# Mutating a minibinder against a phage gp6-like connector protein

The target was the phage gp6-like head-tail connector protein from Dyadobacter.

Target sequence: MNTYPVLKTKYTSSPVTVEQAKNWLRLDIPDFTEDDSKIQDLINAAVSYVEKECNLSLGVSTYEWYTDCLPCKFADTCNVTSIFSIEQEIDDDFVSIADTEYKRIPTSETTSRIRWKSSFKATGSFFRTTFTAGYDEGKIPHRLLQAVRALIAEWYDDPGDYVREKKTMADRLLQPYVIAYAG

Starting binder sequence: SATEQRLFTMISRLQNLEPPEDGVLVTLDGKEYTAEDIRQFIEENKDEYPKEAKKLKEVLEKVESQ

Modelled complex:
Amino acid sequence: MNTYPVLKTKYTSSPVTVEQAKNWLRLDIPDFTEDDSKIQDLINAAVSYVEKECNLSLGVSTYEWYTDCLPCKFADTCNVTSIFSIEQEIDDDFVSIADTEYKRIPTSETTSRIRWKSSFKATGSFFRTTFTAGYDEGKIPHRLLQAVRALIAEWYDDPGDYVREKKTMADRLLQPYVIAYAG
Amino acid sequence: SATEQRLFTMISRLQNLEPPEDGVLVTLDGKEYTAEDIRQFIEENKDEYPKEAKKLKEVLEKVESQ
Repeated sequence: MNTYPVLKTKYTSSPVTVEQAKNWLRLDIPDFTEDDSKIQDLINAAVSYVEKECNLSLGVSTYEWYTDCLPCKFADTCNVTSIFSIEQEIDDDFVSIADTEYKRIPTSETTSRIRWKSSFKATGSFFRTTFTAGYDEGKIPHRLLQAVRALIAEWYDDPGDYVREKKTMADRLLQPYVIAYAG
Repeated sequence: SATEQRLFTMISRLQNLEPPEDGVLVTLDGKEYTAEDIRQFIEENKDEYPKEAKKLKEVLEKVESQ
């Protein structure tokens, strides 16, 4: 059985700050903070839209991935940053495999493989990999950031009337990530 | 939880750390963490998140030994 990774815990820092969004909206006026809560809500909505459309996390998040064989290639879904642990199931308990038995090998800017020592032999037949993936602050692809910017601008001007009758610039900016993510 | 993800993020960043210029090892949510700050964070969370705290401690010790 080959499953998709499941989100375990989400990033803690907003990938876009209120200050950035205010700059984008031309609201970076000294001492103007009255809309900060509303702007944060717009950021959250725009980020969620992009994450859903592209099936990715804009900040670094932690995932669990269950496999019925030794994992060797991450699904081509997101930018893996580290492996926390790989565990094998022995007698209904997950037991960590020593991290000296494997290492992560980046195979492109967004993909990684797991290379195992040739001497390693798994005892179990079911595995749980805990890993982090996403983008560090300042590393989010420009195209994704511009999509978030476009959505915030659209919704700031007309938050109650947005109608999804046609694609906007934001949807077009996201297209390369939807296609590459899906496969 | 937010605390759990902070532990994972600290571990990831320390594993990929460039040599720091000012003793700050990690910045999360606008807060800068030195090695001592990370040790305190480990102690505060080791009972609730023992695996994550242990891993963070191991990675921190590796960083400091370089």

All structures were generated by a model, and the effects on binding were predicted from them rather than measured.

## Helices 1 and 3 opposite the target's aspartates

The first step was R13F, in helix 1 of the binder, where the arginine formed a salt bridge with target D136. Predicted affinity fell sharply, and the starting sequence remained the working design. The mutant could not be placed reliably on the target. A phenyl ring offers a carboxylate no hydrogen bond, so the loss of a polar partner for D136 was a plausible cause.

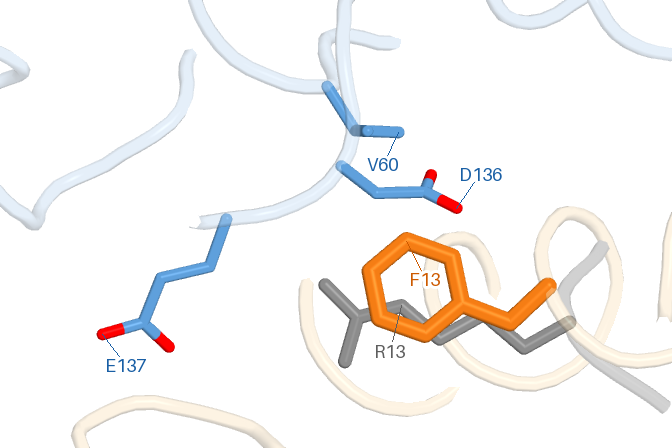
Binder R13F near target V60, D136 and E137, with the old side chain in gray, the new one in orange and target residues in blue. These views use one predicted model apiece and draw its polar contacts as dashes; the text goes by what most predictions agree on, which may be fewer bonds.

In helix 3, K55L replaced a lysine that lay against target F84 and paired with target D99. The calculation strongly disfavored it, and lysine was retained. No dependable binding arrangement emerged. Leucine could presumably supply hydrocarbon for the aromatic ring, but lacked the reach and charge to engage the aspartate.

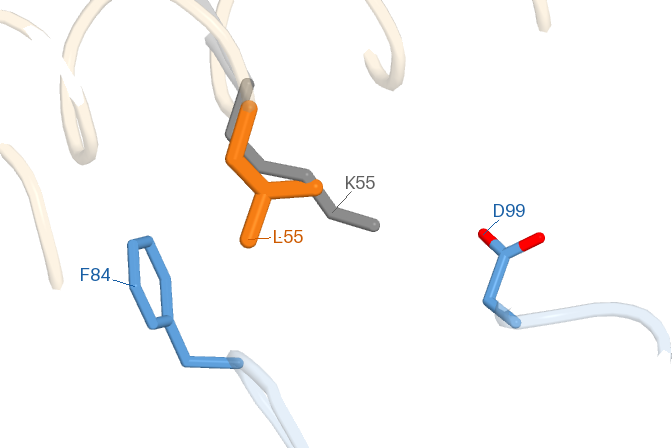
Binder K55L beside target F84 and D99.

## Helix 1 against the target's strands

The mutation F8Y added a hydroxyl to a binder ring that rested on target K8, T62, F84 and T130. It was predicted to stabilize the complex and became part of the working design. Y8 still met T62, F84 and T130, and now formed a hydrogen bond with K8. The gain probably came from adding a polar interaction while preserving most of the ring's packing.

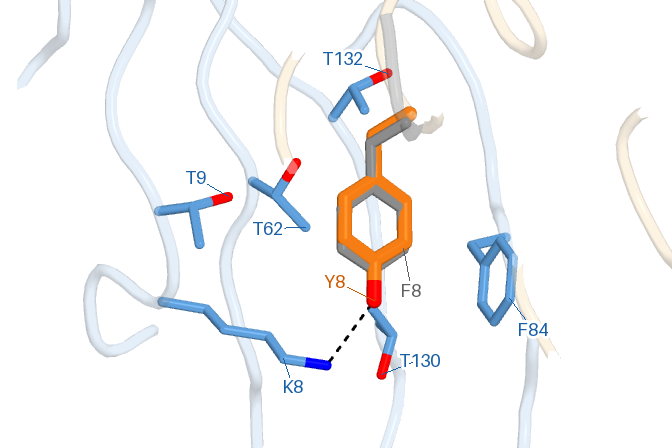
Binder F8Y among target K8, T9, T62, F84, T130 and T132.

Next came Q5L. The binder's glutamine hydrogen-bonded to target T9 and T62 and to the backbone of V60 and T62, while lying against T9, K10, T12 and S61. Predicted affinity fell, so the mutation was dropped. Leucine touched only target T9 and Y11. Elsewhere, binder E4 and Y8 gained contacts, but binder D29 lost its hydrogen bonds to target T12 and S13 and approached the like-charged E137. Removing the amide had apparently dismantled a network that nonpolar contact could not replace.

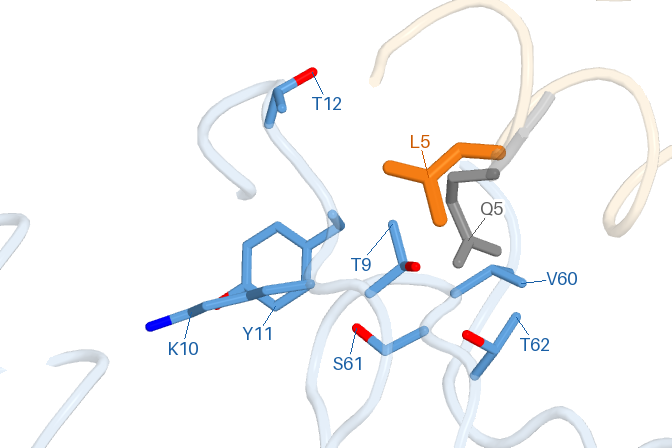
Binder Q5L with target T9 through T12 and V60 through T62.

With S12N, a small binder residue hydrogen-bonded to target T81 gave way to a larger polar one. This was predicted to be highly damaging, and serine stayed. The model found no trustworthy complex from which to read new contacts. One possibility was that the amide was too bulky for the space between helix and strand.

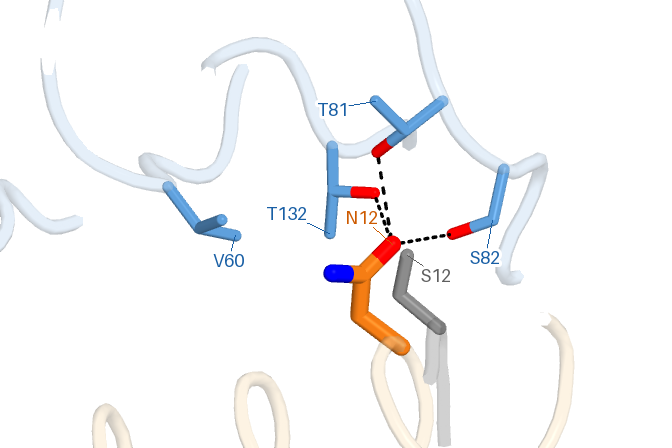
Binder S12N near target V60, T81, S82 and T132.

## Charged side chains on helices 3 and 1

The charge reversal E52R altered a helix 3 glutamate that leaned on target F84. It was expected to reduce affinity and was not kept. Arginine still reached F84 but brought its positive charge close to target K8, which suggested electrostatic repulsion as the cost.

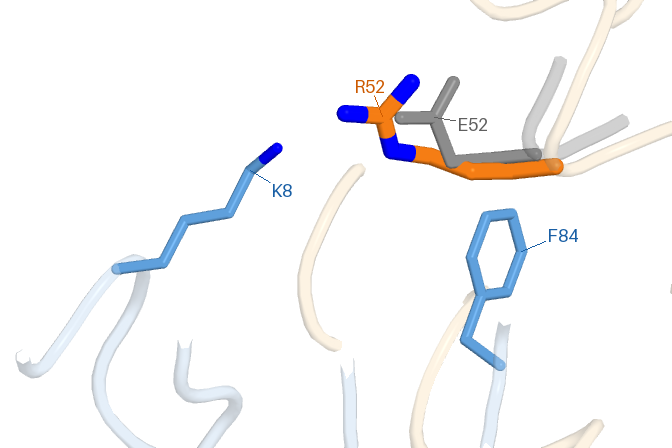
Binder E52R beside target K8 and F84.

R13Q returned to the binder arginine that formed a salt bridge with target D136. Predicted affinity rose, and the working design became F8Y+R13Q. Glutamine both hydrogen-bonded to D136 and nestled against it. Binder T9 also met target V60, and binder D29 gained a backbone hydrogen bond with target E137, although their negative charges were now close. Taken with R13F, the result implied that this position needed a hydrogen-bonding side chain but could do without a positive charge.

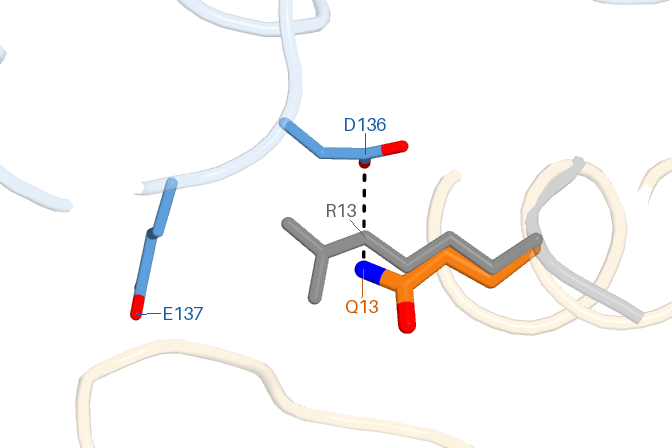
Binder R13Q beside target D136 and E137.

## Helix 1 and the loop that follows it

Q5N shortened by one methylene the binder side chain that bonded to target T9, T62 and the backbone of V60 and T62. The change was predicted to destabilize the complex severely and was discarded. Asparagine retained only the contact with T9 and the bond to the V60 backbone, and binder Y8 now touched target K8 without a hydrogen bond. The shorter amide probably could not span the site, making reach as important as polarity.

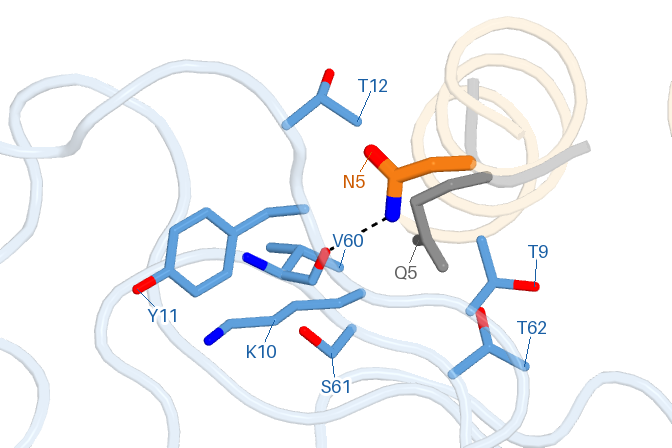
Binder Q5N among target T9 through T12 and V60 through T62.

The next step, P19E, changed a binder loop proline that had no persistent contact with the target. The calculation strongly favored it, and the working design became F8Y+R13Q+P19E. Glutamate made no lasting contact either, so the contacts did not explain the gain. Altered loop flexibility or overall charge might have contributed, but both remained conjecture.

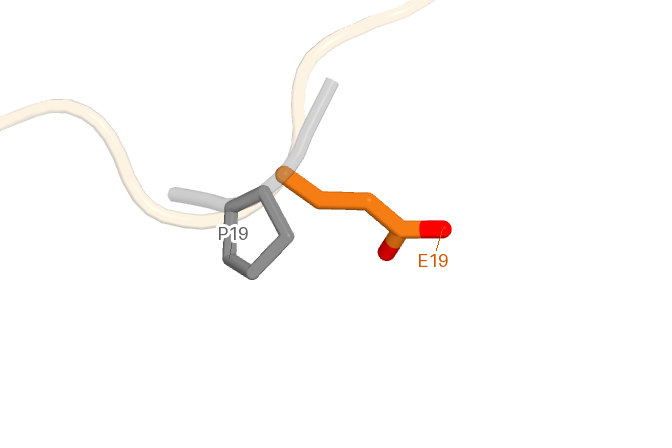
Binder P19E, with no target residue near enough to be drawn.

Back in helix 1, T9L replaced the binder threonine that touched target V60. Predicted affinity dropped steeply, and threonine was retained. Leucine still met V60, but binder E4 lost its contact with target T9, and binder Q5 lost both its hydrogen bond to that residue and its contact with target K10. The larger side chain may have nudged the start of the helix away from its partners.

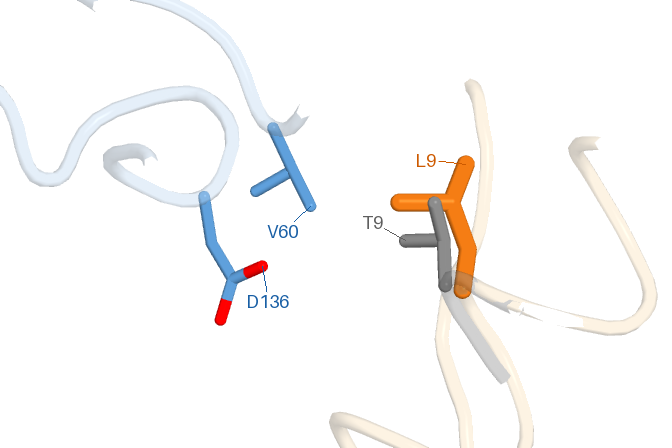
Binder T9L near target V60 and D136.

## The rim of the interface

K62R lengthened a lysine near the end of binder helix 3 that had no regular partner on the target. It was predicted to be tolerated, with no clear advantage, and was not adopted. Arginine did form a salt bridge with target D99. Exposed ion pairs often contribute little because water competes for both charges, which may have applied here.

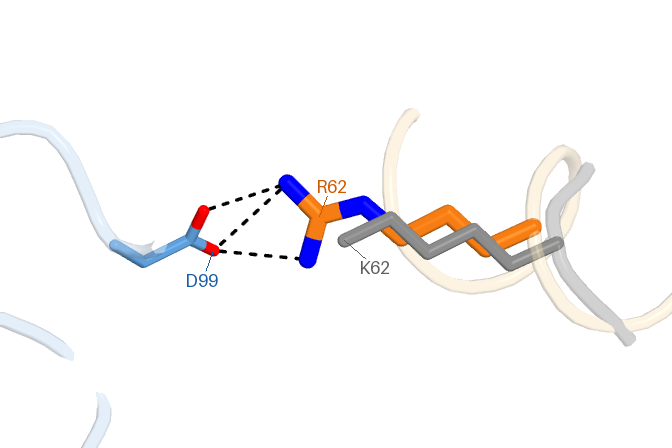
Binder K62R beside target D99.

In the binder's first strand, L28V trimmed a leucine that made no sustained contact with the target. Predicted affinity was essentially unchanged, and the working design kept leucine. Valine likewise stayed clear of the target, while binder T9 lost touch with target V60. That contact seemed to matter little by itself.

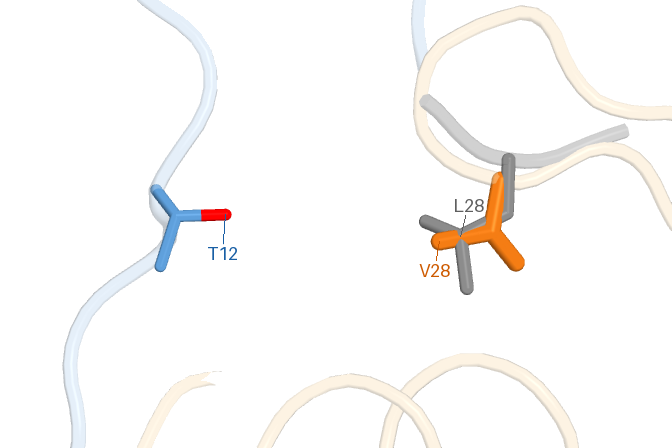
Binder L28V near target T12.

K51E reversed the charge of a helix 3 lysine that only grazed target F84 and E87. The calculation neither favored nor disfavored it, so it was left out. Glutamate merely brushed F84, and the position was probably too peripheral for either charge to count.

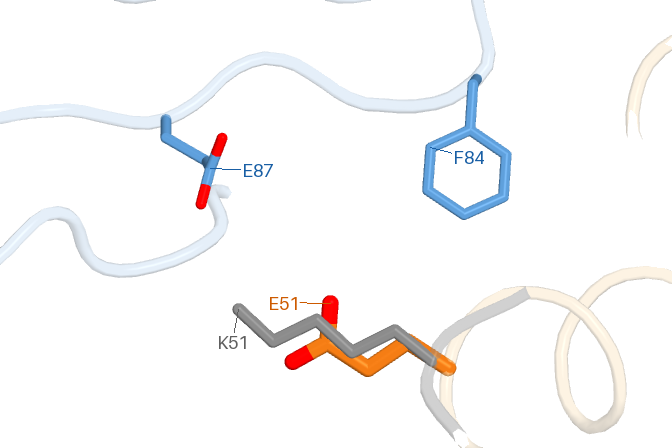
Binder K51E near target F84 and E87.

The mutation Q15N shortened a helix 1 glutamine in glancing contact with target S82 and I83. The predicted stability of the complex stayed about level, and glutamine remained. Asparagine formed a hydrogen bond with S82, but this perhaps only replaced a comparable bond to water.

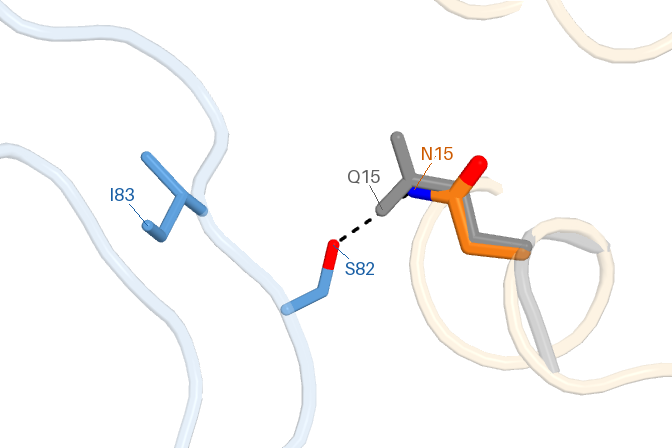
Binder Q15N beside target S82 and I83.

## The amino-terminal end of helix 1

Q5S put a small hydroxyl side chain in place of the binder glutamine that linked target T9 to V60 and T62. It was expected to reduce affinity and was rejected. Serine only skimmed target T9 through T12 and V60. Binder E4 gained a hydrogen bond to target T9, while binder D29 lost its bond to target T12. Although polar, serine appeared too short to rebuild the network.

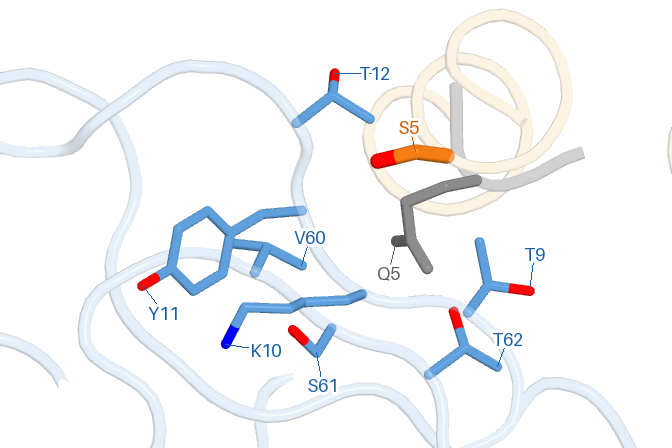
Binder Q5S with target T9 through T12 and V60 through T62.

Q5N was then repeated with P19E present, the glutamine still bonding to target T9, T62 and the backbone of V60 and T62. Predicted affinity fell, though less steeply than in the earlier comparison, and the working design stood. Asparagine again kept only its contact with target T9 and its bond to the V60 backbone, and binder D29 lost its bond to target T12. Insufficient reach remained the likeliest explanation.

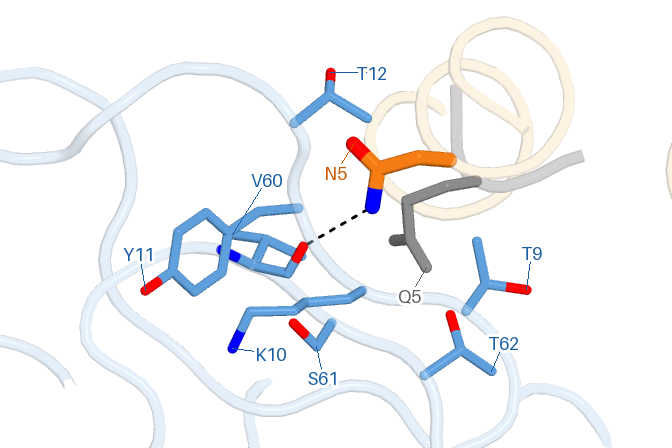
Binder Q5N near target T9 through T12 and V60 through T62.

## The interface as a whole

The best design carried F8Y+R13Q+P19E. Its predicted affinity was far above that of the starting binder, and its interface was modelled with confidence.

Final binder sequence: SATEQRLYTMISQLQNLEEPEDGVLVTLDGKEYTAEDIRQFIEENKDEYPKEAKKLKEVLEKVESQ

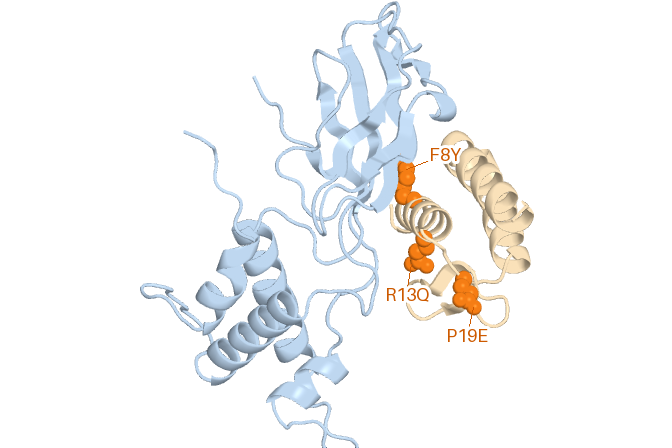
The whole final complex, with the target in pale blue, the binder in pale orange and the mutated side chains Y8, Q13 and E19 as orange spheres.

The predictions favored a binder that laid helix 1 across the target's strands with closely fitted, largely polar side chains. Position 5 called for glutamine, long enough to join target T9 to V60 and T62. Position 8 did better with tyrosine, which combined packing around target F84 with a hydrogen bond to target K8, and position 13 with a neutral amide facing target D136. Positions 9 and 12 preferred the small threonine and serine to the larger residues tried. Binder E4, I11, N16 and D29 supplied further contacts but were never varied.

On helix 3, the calculation favored lysine at 55, spanning target F84 and D99, and glutamate over arginine at 52. Glutamate at loop position 19 was strongly favored for no evident structural reason. The changes to avoid, by these predictions, were hydrophobic replacements at binder positions 5, 13 and 55, shorter side chains at 5, added bulk at 9 and 12, and positive charge at 52 near target K8. New polar contacts from rim positions 15 and 62 brought no clear predicted benefit.